# Minibinder mutations against a Thermoproteaceae Mrr domain protein

The target is a restriction endonuclease type IV Mrr domain-containing protein from Thermoproteaceae.

Target sequence: MGARFERFVLDLLPAIGLIPKATRFKVYREGVEVGEVDIVAVDEKGETYAIEVKAGRVDISGIRQAYTNAKILGARPMVIARGYADEGARQLARELGVEVILLPDYFFLSIDDLYVAFTNALARFVTAVVSVYTNLSENEIEAIRECKDMQCIAKKSIARLYSKGSPKRLKTWRLYY

Starting binder: MTKEEILQKFREEFLEILETQKTFTGLVIKTNNALVEFEDLYMKQGASPEEIIELINEMVDIAIALFEEAAKNS

The predicted pose of the binder on its target:
């Protein structure tokens, strides 16, 4: 299950514009290792994220750890998890500004049909959003529309298409009134 | 909750996501999280894998339709 969970994360991040830069990144204070961050990634603005990947539900302690490691690194905190262990974790993440990405339970239950269906459905949504926002040629739109998984989206991802125009404008959804 | 009730609540939540999320990354993250939470709710009620697949696809159909409508009206 860990390989499928990690594969989805590796495909998801680039597809939404978060380019991984390091894994298992050691965090130091005054030369002493005080922590380890699972993934360090950057967005289209150059903002750095410190990402914790949990195979289960994230609790309050996990939210605090993610926040603390990100603070020491000078990065934005993020957690990828199956869910929240309780409402306290959800509330603390909101209050501390820890971004959380949720993954379905069946990613670790080896229910392949659900994994494939969820992945394909999310890919359809991402494709629709990319085709509207990036001023793509019709050939590029069609190529992305033919994608059947997040890896395909990641290869044609909005991060590689962000290289033109005004990056500050591309991060805002001007299409929402 | 029935499937129809779940879909209506998803529609309402997605409209809020569209109104509040101003970046590509934020939109995708919040949409992913809504999909996961609603399908988890349906699964907890005893829905079969096939019923979960139907729900997921119907929620995404709603999200695409609402997003494309919002994009046309901009």
């Amino acid at each position: 299950m860990g390989a499928r969970f990690e594969r989805f994360v590796l495909d998801l991040l680039p597809a939404i514009g978060l380019i991984p830069k390091a894994t298992r990144f050691k965090v130091y204070r005054e030369g002493v290792e005080v922590g380890e961050v699972d993934i360090v990634a950057v967005d289209e603005k150059g903002e750095t994220y410190a990402i914790e990947v949990k195979a289960g539900r994230v609790d309050i302690s996990g939210i605090r750890q993610a926040y603390t490691n990100a603070k020491i690194l000078g990065a934005r905190p993020m957690v990828i998890a199956r869910g929240y262990a309780d409402e306290g974790a959800r509330q603390l993440a909101r209050e501390l500004g820890v971004e959380v990405i949720l993954l379905p339970d069946y990613f670790f239950l080896s229910i392949d049909d659900l994994y494939v269906a969820f992945t394909n459905a999310l890919a359809r949504f991402v494709t629709a959003v990319v085709s509207v926002y990036t001023n793509l040629s019709e050939n590029e739109i069609e190529a992305i529309r033919e994608c059947k998984d997040m890896q395909c989206i990641a290869k044609k991802s909005i991060a590689r298409l962000y290289s033109k125009g005004s990056p500050k404008r591309l991060k805002t959804w001007r299409l929402y009134y | 909750m029935t499937k129809e009730e779940i879909l209506q609540k998803f529609r309402e939540e997605f409209l809020e996501i569209l109104e509040t999320q101003k970046t590509f990354t934020g939109l995708v993250i919040k949409t992913n999280n809504a999909l996961v939470e609603f399908e988890d709710l349906y699964m907890k009620q005893g829905a079969s894998p096939e019923e979960i697949i139907e729900l997921i696809n119907e929620m995404v159909d709603i999200a695409i339709a609402l997003f494309e409508e919002a994009a046309k009206n901009s």

All structures and outcomes here are computed, not measured: each effect comes from comparing predicted interfaces.

## N33F

In binder helix 2, N33 hydrogen-bonds to the backbone of target V100 and L102. Phenylalanine here ranks worse than the starting design. The ring finds no stable partner and the binder shifts, plausibly because those hydrogen bonds help position the helix.

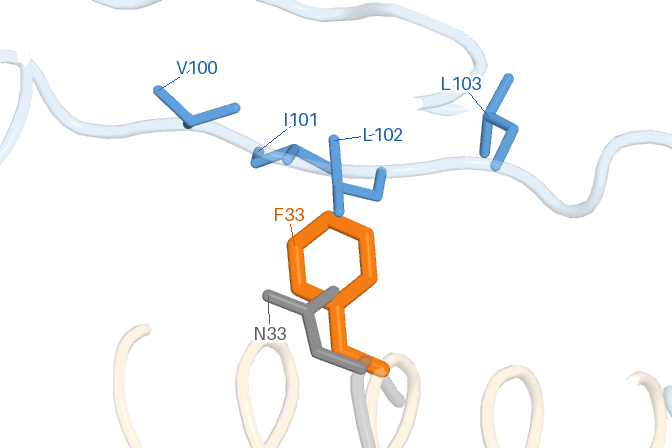
N33F beside target V100 and L102, with the old side chain gray, the new one orange and target residues blue. In every panel, a dashed line is a polar contact in that particular model; the discussion ignores those that don't recur across predictions.

## N33Y

Tyrosine replaces the same backbone-bonding asparagine, and the mutant underperforms in silico. Y33 touches target L102 without the hydrogen bonds, and binder N32 also loses its bond to L102. A hydroxyl on a long ring apparently cannot stand in for the compact amide.

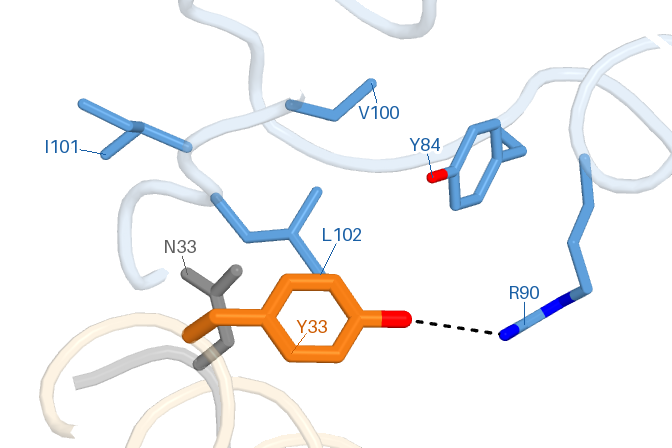
N33Y with target R90, V100 and L102.

## F24K

F24, in binder helix 2, lies against hydrophobic target residues I16, V126, V129 and V130. Lysine ranks better, and this mutant becomes the working design. K24 forms a salt bridge with target E44 and touches Y133, suggesting that a flexible, charged side chain reaches useful partners beyond the hydrophobic patch.

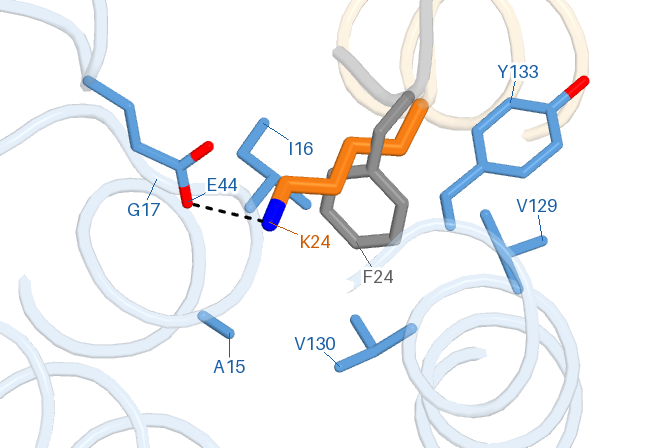
F24K among target I16, E44, V129 and Y133.

## T25V

Binder T25 hydrogen-bonds to the backbone of target I16 and touches L18. Valine is predicted to be tolerated, with no clear gain, and is not kept. V25 rests against I16 and L18, so nonpolar contact may offset the lost hydrogen bond.

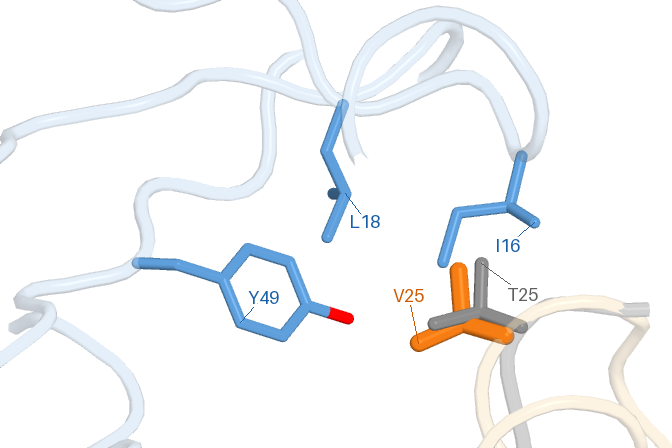
T25V beside target I16 and L18.

## P49K

P49, in binder helix 3, contacts target L114. The lysine mutant outperforms the working design by a wide margin in silico and replaces it. K49 retains L114 and adds packing and a salt bridge with target D113. The likely benefit is a charge pair gained without sacrificing hydrophobic contact.

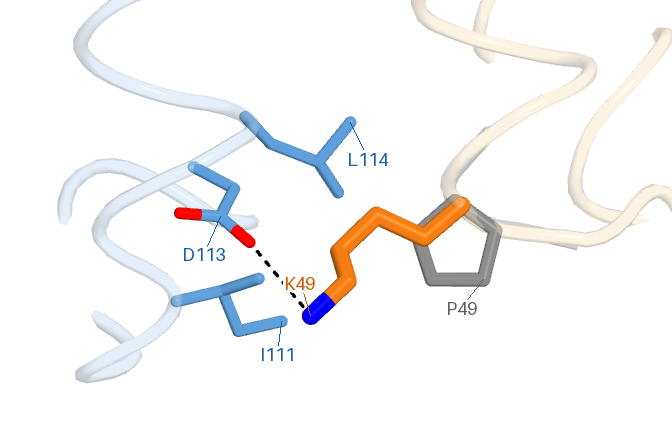
P49K with target I111, D113 and L114.

## V36A

V36, in binder helix 2, nestles among target L102, L103, P104 and F118. Alanine is predicted to be severely damaging. A36 reaches only P104 and F118, probably leaving this hydrophobic site underfilled in the current design.

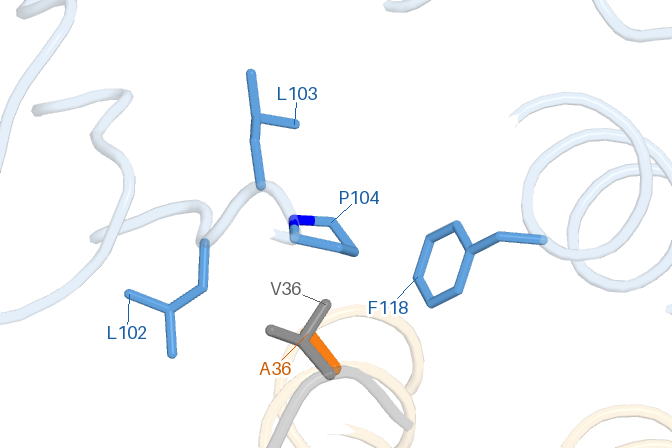
V36A among target L102, L103, P104 and F118.

## V36Y/A63L

This mutant enlarges both V36, beside target L102 to P104, and helix 3 residue A63, against target F125. It ranks far worse. Y36 hydrogen-bonds to target R57 and the R82 backbone but loses F118, while L63 still meets F125. Crowding is possible, though neither mutation can be blamed alone.

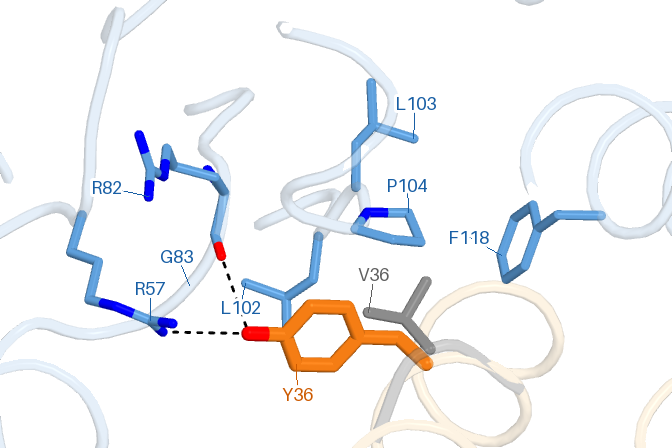
V36Y with target R57, R82, P104 and F118.

## T25R/E39S

In binder helix 2, T25 bonds to the target I16 backbone and touches I16 and L18, while E39 touches and hydrogen-bonds to target Y106. The pair is predicted to be advantageous, and both mutations join the working design.

R25 keeps threonine's contacts, adding a salt bridge to target D43 and a hydrogen bond to Y49. S39 preserves the Y106 interactions. Binder K24 and D40 gain bonds to the backbone of target A15 and D105, respectively, and D40 now touches P104. Arginine's reach could explain the gain, but the mutations are not tested separately.

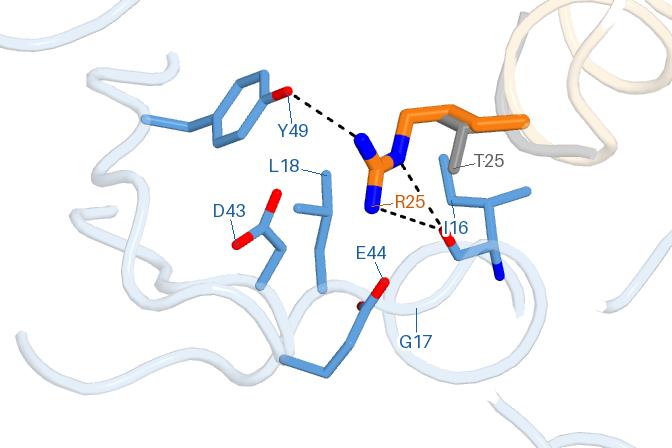
T25R with target I16, L18, D43 and Y49.

## D40R

D40, in binder helix 2, touches target P104 and bonds to the D105 backbone, despite lying near D105's negative charge. Reversing the charge ranks worse. R40 forms a salt bridge with D105 but gives up P104 and the backbone bond, and binder S39 leaves target Y106. These losses seem to outweigh the charge pairing.

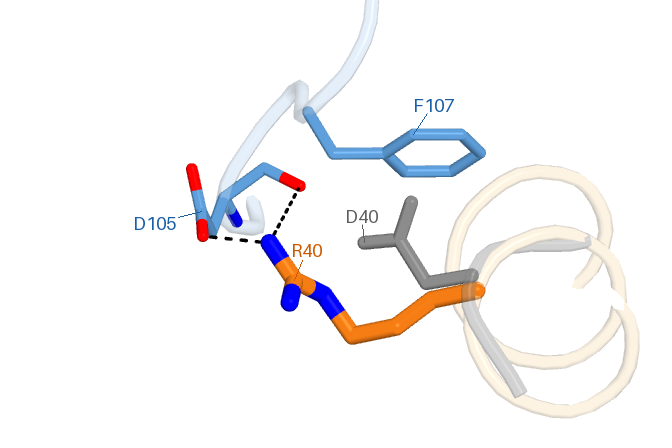
D40R near target D105 and F107, with the old binder overlaid on the new pose.

## V36A again

Binder V36 still contacts target L102, L103, P104 and F118, but the working design now includes R25 and S39. This time alanine ranks about the same and is not adopted. A36 retains L102 as well as P104 and F118, which may explain the milder result. A mutation's cost can depend on the surrounding sequence.

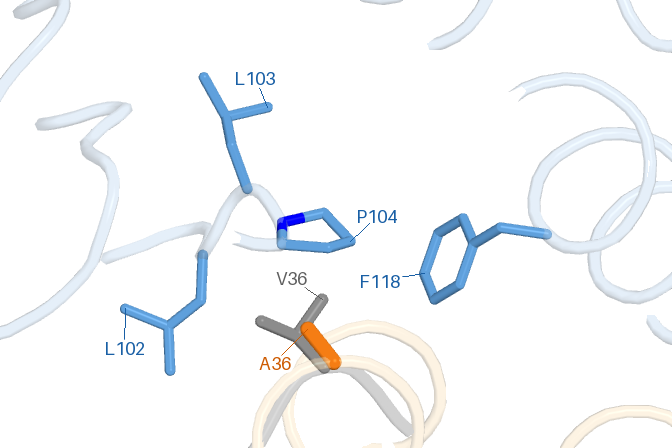
V36A beside target L102, P104 and F118.

## N33L

Leucine is close in size to binder N33, which bonds to the target backbone at V100 and L102. The mutant underperforms heavily in silico. L33 merely touches L102, and binder K30 loses its salt bridge to target E99. This points to lost hydrogen bonding, beyond bulk alone, as the problem shared with the aromatic replacements.

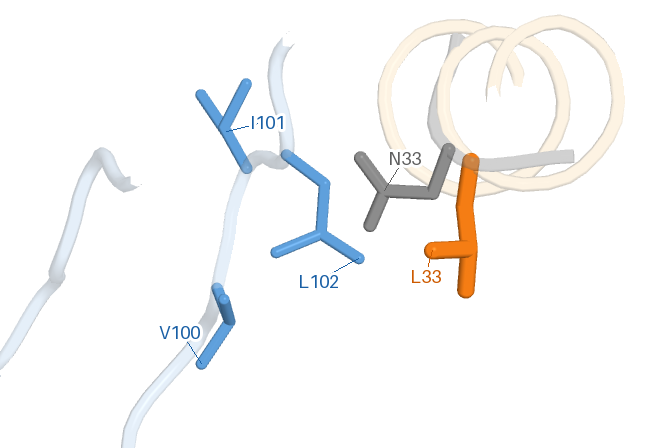
N33L against target V100, I101 and L102.

## T31W

T31, in binder helix 2, rests on target F125. Tryptophan is predicted to be damaging. W31 additionally reaches target A121 and L122, but binder I56 loses target F118, and binder N57 loses a backbone hydrogen bond with target R124. The large ring may unsettle helix 3.

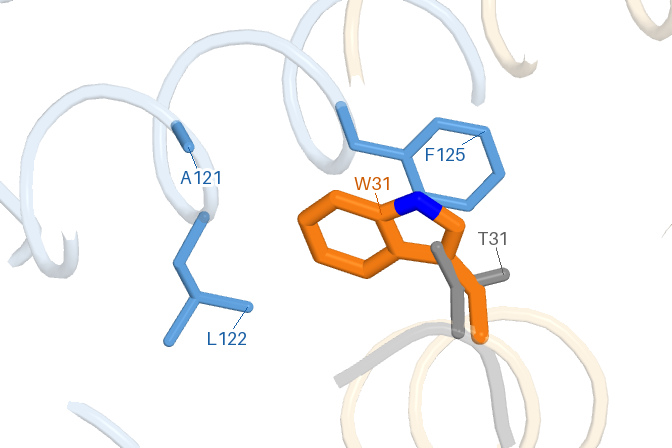
T31W with target A121, L122 and F125.

## V28I/N33Q

Binder V28 touches target I16 and V126, and binder N33 bonds to the target's V100 and L102 backbone. Enlarging each by a carbon ranks far worse. I28 adds target V129, whereas Q33 touches L102 without the hydrogen bonds. A misplaced amide would fit the other N33 results, although V28I may also contribute.

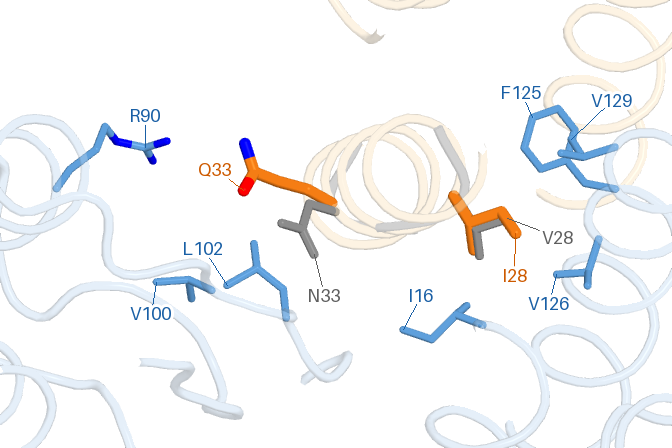
V28I/N33Q with target I16, V100, L102, V126 and V129.

## D40P

Proline replaces binder D40, which contacts target P104 and D105. The predicted damage is large. P40 has no lasting target contact, and binder S39 again parts from target Y106. Lacking a backbone NH, proline may also distort helix 2.

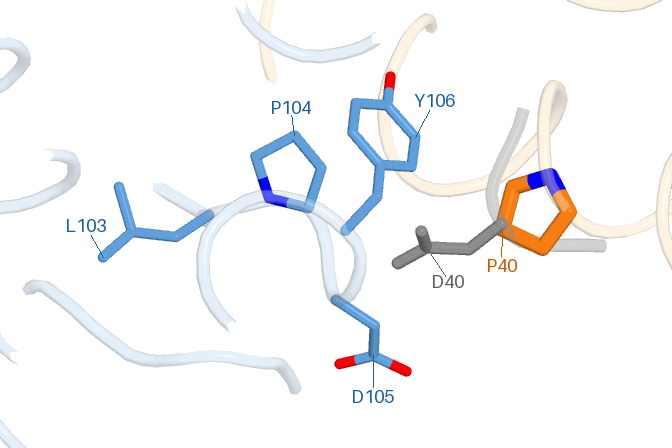
D40P near target P104, D105 and Y106.

## V36S/D40Q

Binder V36 sits among target L102, L103, P104 and F118, with binder D40 a turn away against P104 and D105. Together, the mutations underperform in silico. S36 bonds to the L102 backbone but loses L103. Q40 bonds to both the backbone and side chain of D105 but loses P104. The added hydrogen bonding may not repay the lost packing, though each mutation's share is unknown.

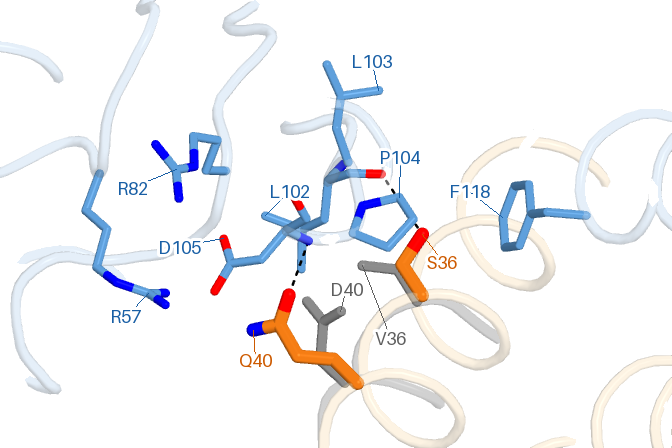
V36S/D40Q with target L102, P104, D105 and F118.

## N32Y/N57D

N32, in binder helix 2, bonds to the target L102 backbone and touches L122; N57, in helix 3, hydrogen-bonds to target R124. This mutant ranks worse. Y32 trades the L102 bond for bonds to target R82 and the P104 backbone, with wider packing that includes F8 and F118. D57 forms a salt bridge with R124. Elsewhere, binder R25 loses target L18 and D43, so accommodating the pair may cost more than it gains.

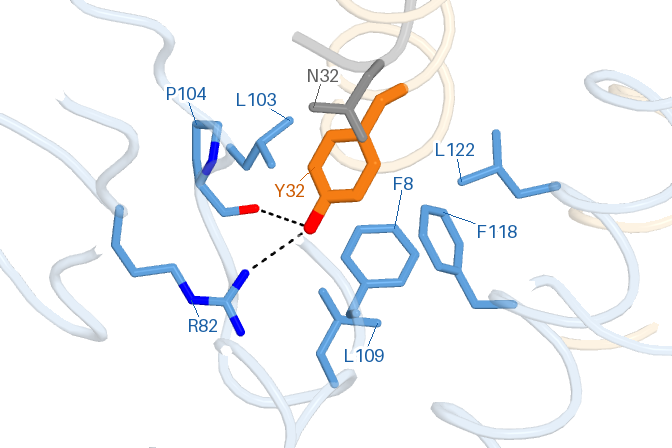
N32Y among target F8, R82, P104, F118 and L122.

## K24R/L35I

In binder helix 2, K24 now bonds to the target A15 backbone and touches Y133, while L35 meets target F118. The ranking is essentially unchanged, so the working design stays. Both replacements preserve these contacts and R24 adds target V130, consistent with similar side chains doing similar jobs.

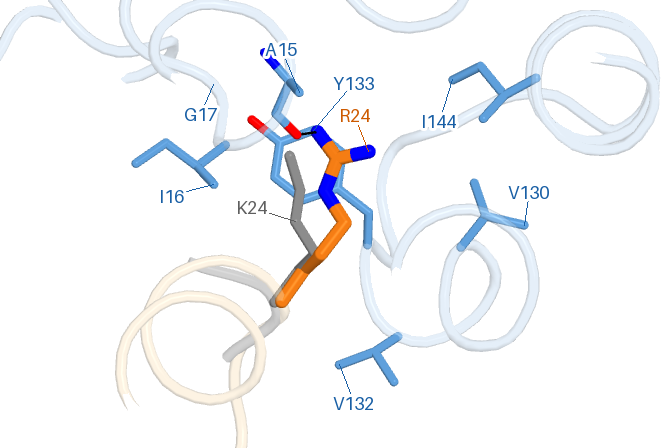
K24R with target A15, V130 and Y133.

## The final design and what the predictions favor

The best design overall is F24K/T25R/E39S/P49K, which ranks far better than the start and has a confidently predicted interface.

Final binder: MTKEEILQKFREEFLEILETQKTKRGLVIKTNNALVEFSDLYMKQGASKEEIIELINEMVDIAIALFEEAAKNS

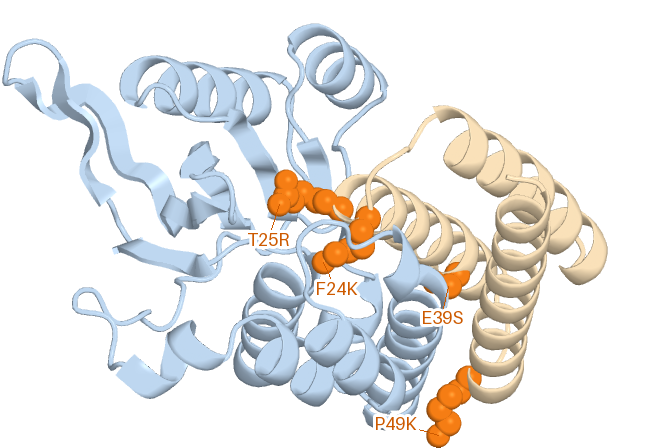
The final complex, with the target pale blue, the binder pale orange and the mutated side chains as orange spheres.

The predictions favor a hydrophobic center flanked by charge pairs. Binder L27, V28, I29, L35 and V36 in helix 2, with I53, I56, V60, I64 and F67 in helix 3, cover a target surface that includes I16, L102, L114, F118, F125 and V129. Long, positive side chains suit the flanks: most clearly lysine at binder position 49, opposite target D113, and also lysine or perhaps arginine at 24. Arginine at 25, facing target D43, is favored in combination with serine at 39.

Along the target's V100 to D105 stretch, the models prefer asparagine at binder position 33 for backbone hydrogen bonding, compact nonpolar valine at 36, and aspartate at 40 despite the neighboring like charge. Alanine at 36 is tolerated only alongside T25R/E39S in these mutants. The predictions argue against replacing N33, against tryptophan at 31, and against arginine or proline at 40. Tyrosine at 32 or 36 is also suspect, though tested only in pairs. Extra local contacts are no guarantee of a better predicted interface, particularly when existing ones are displaced.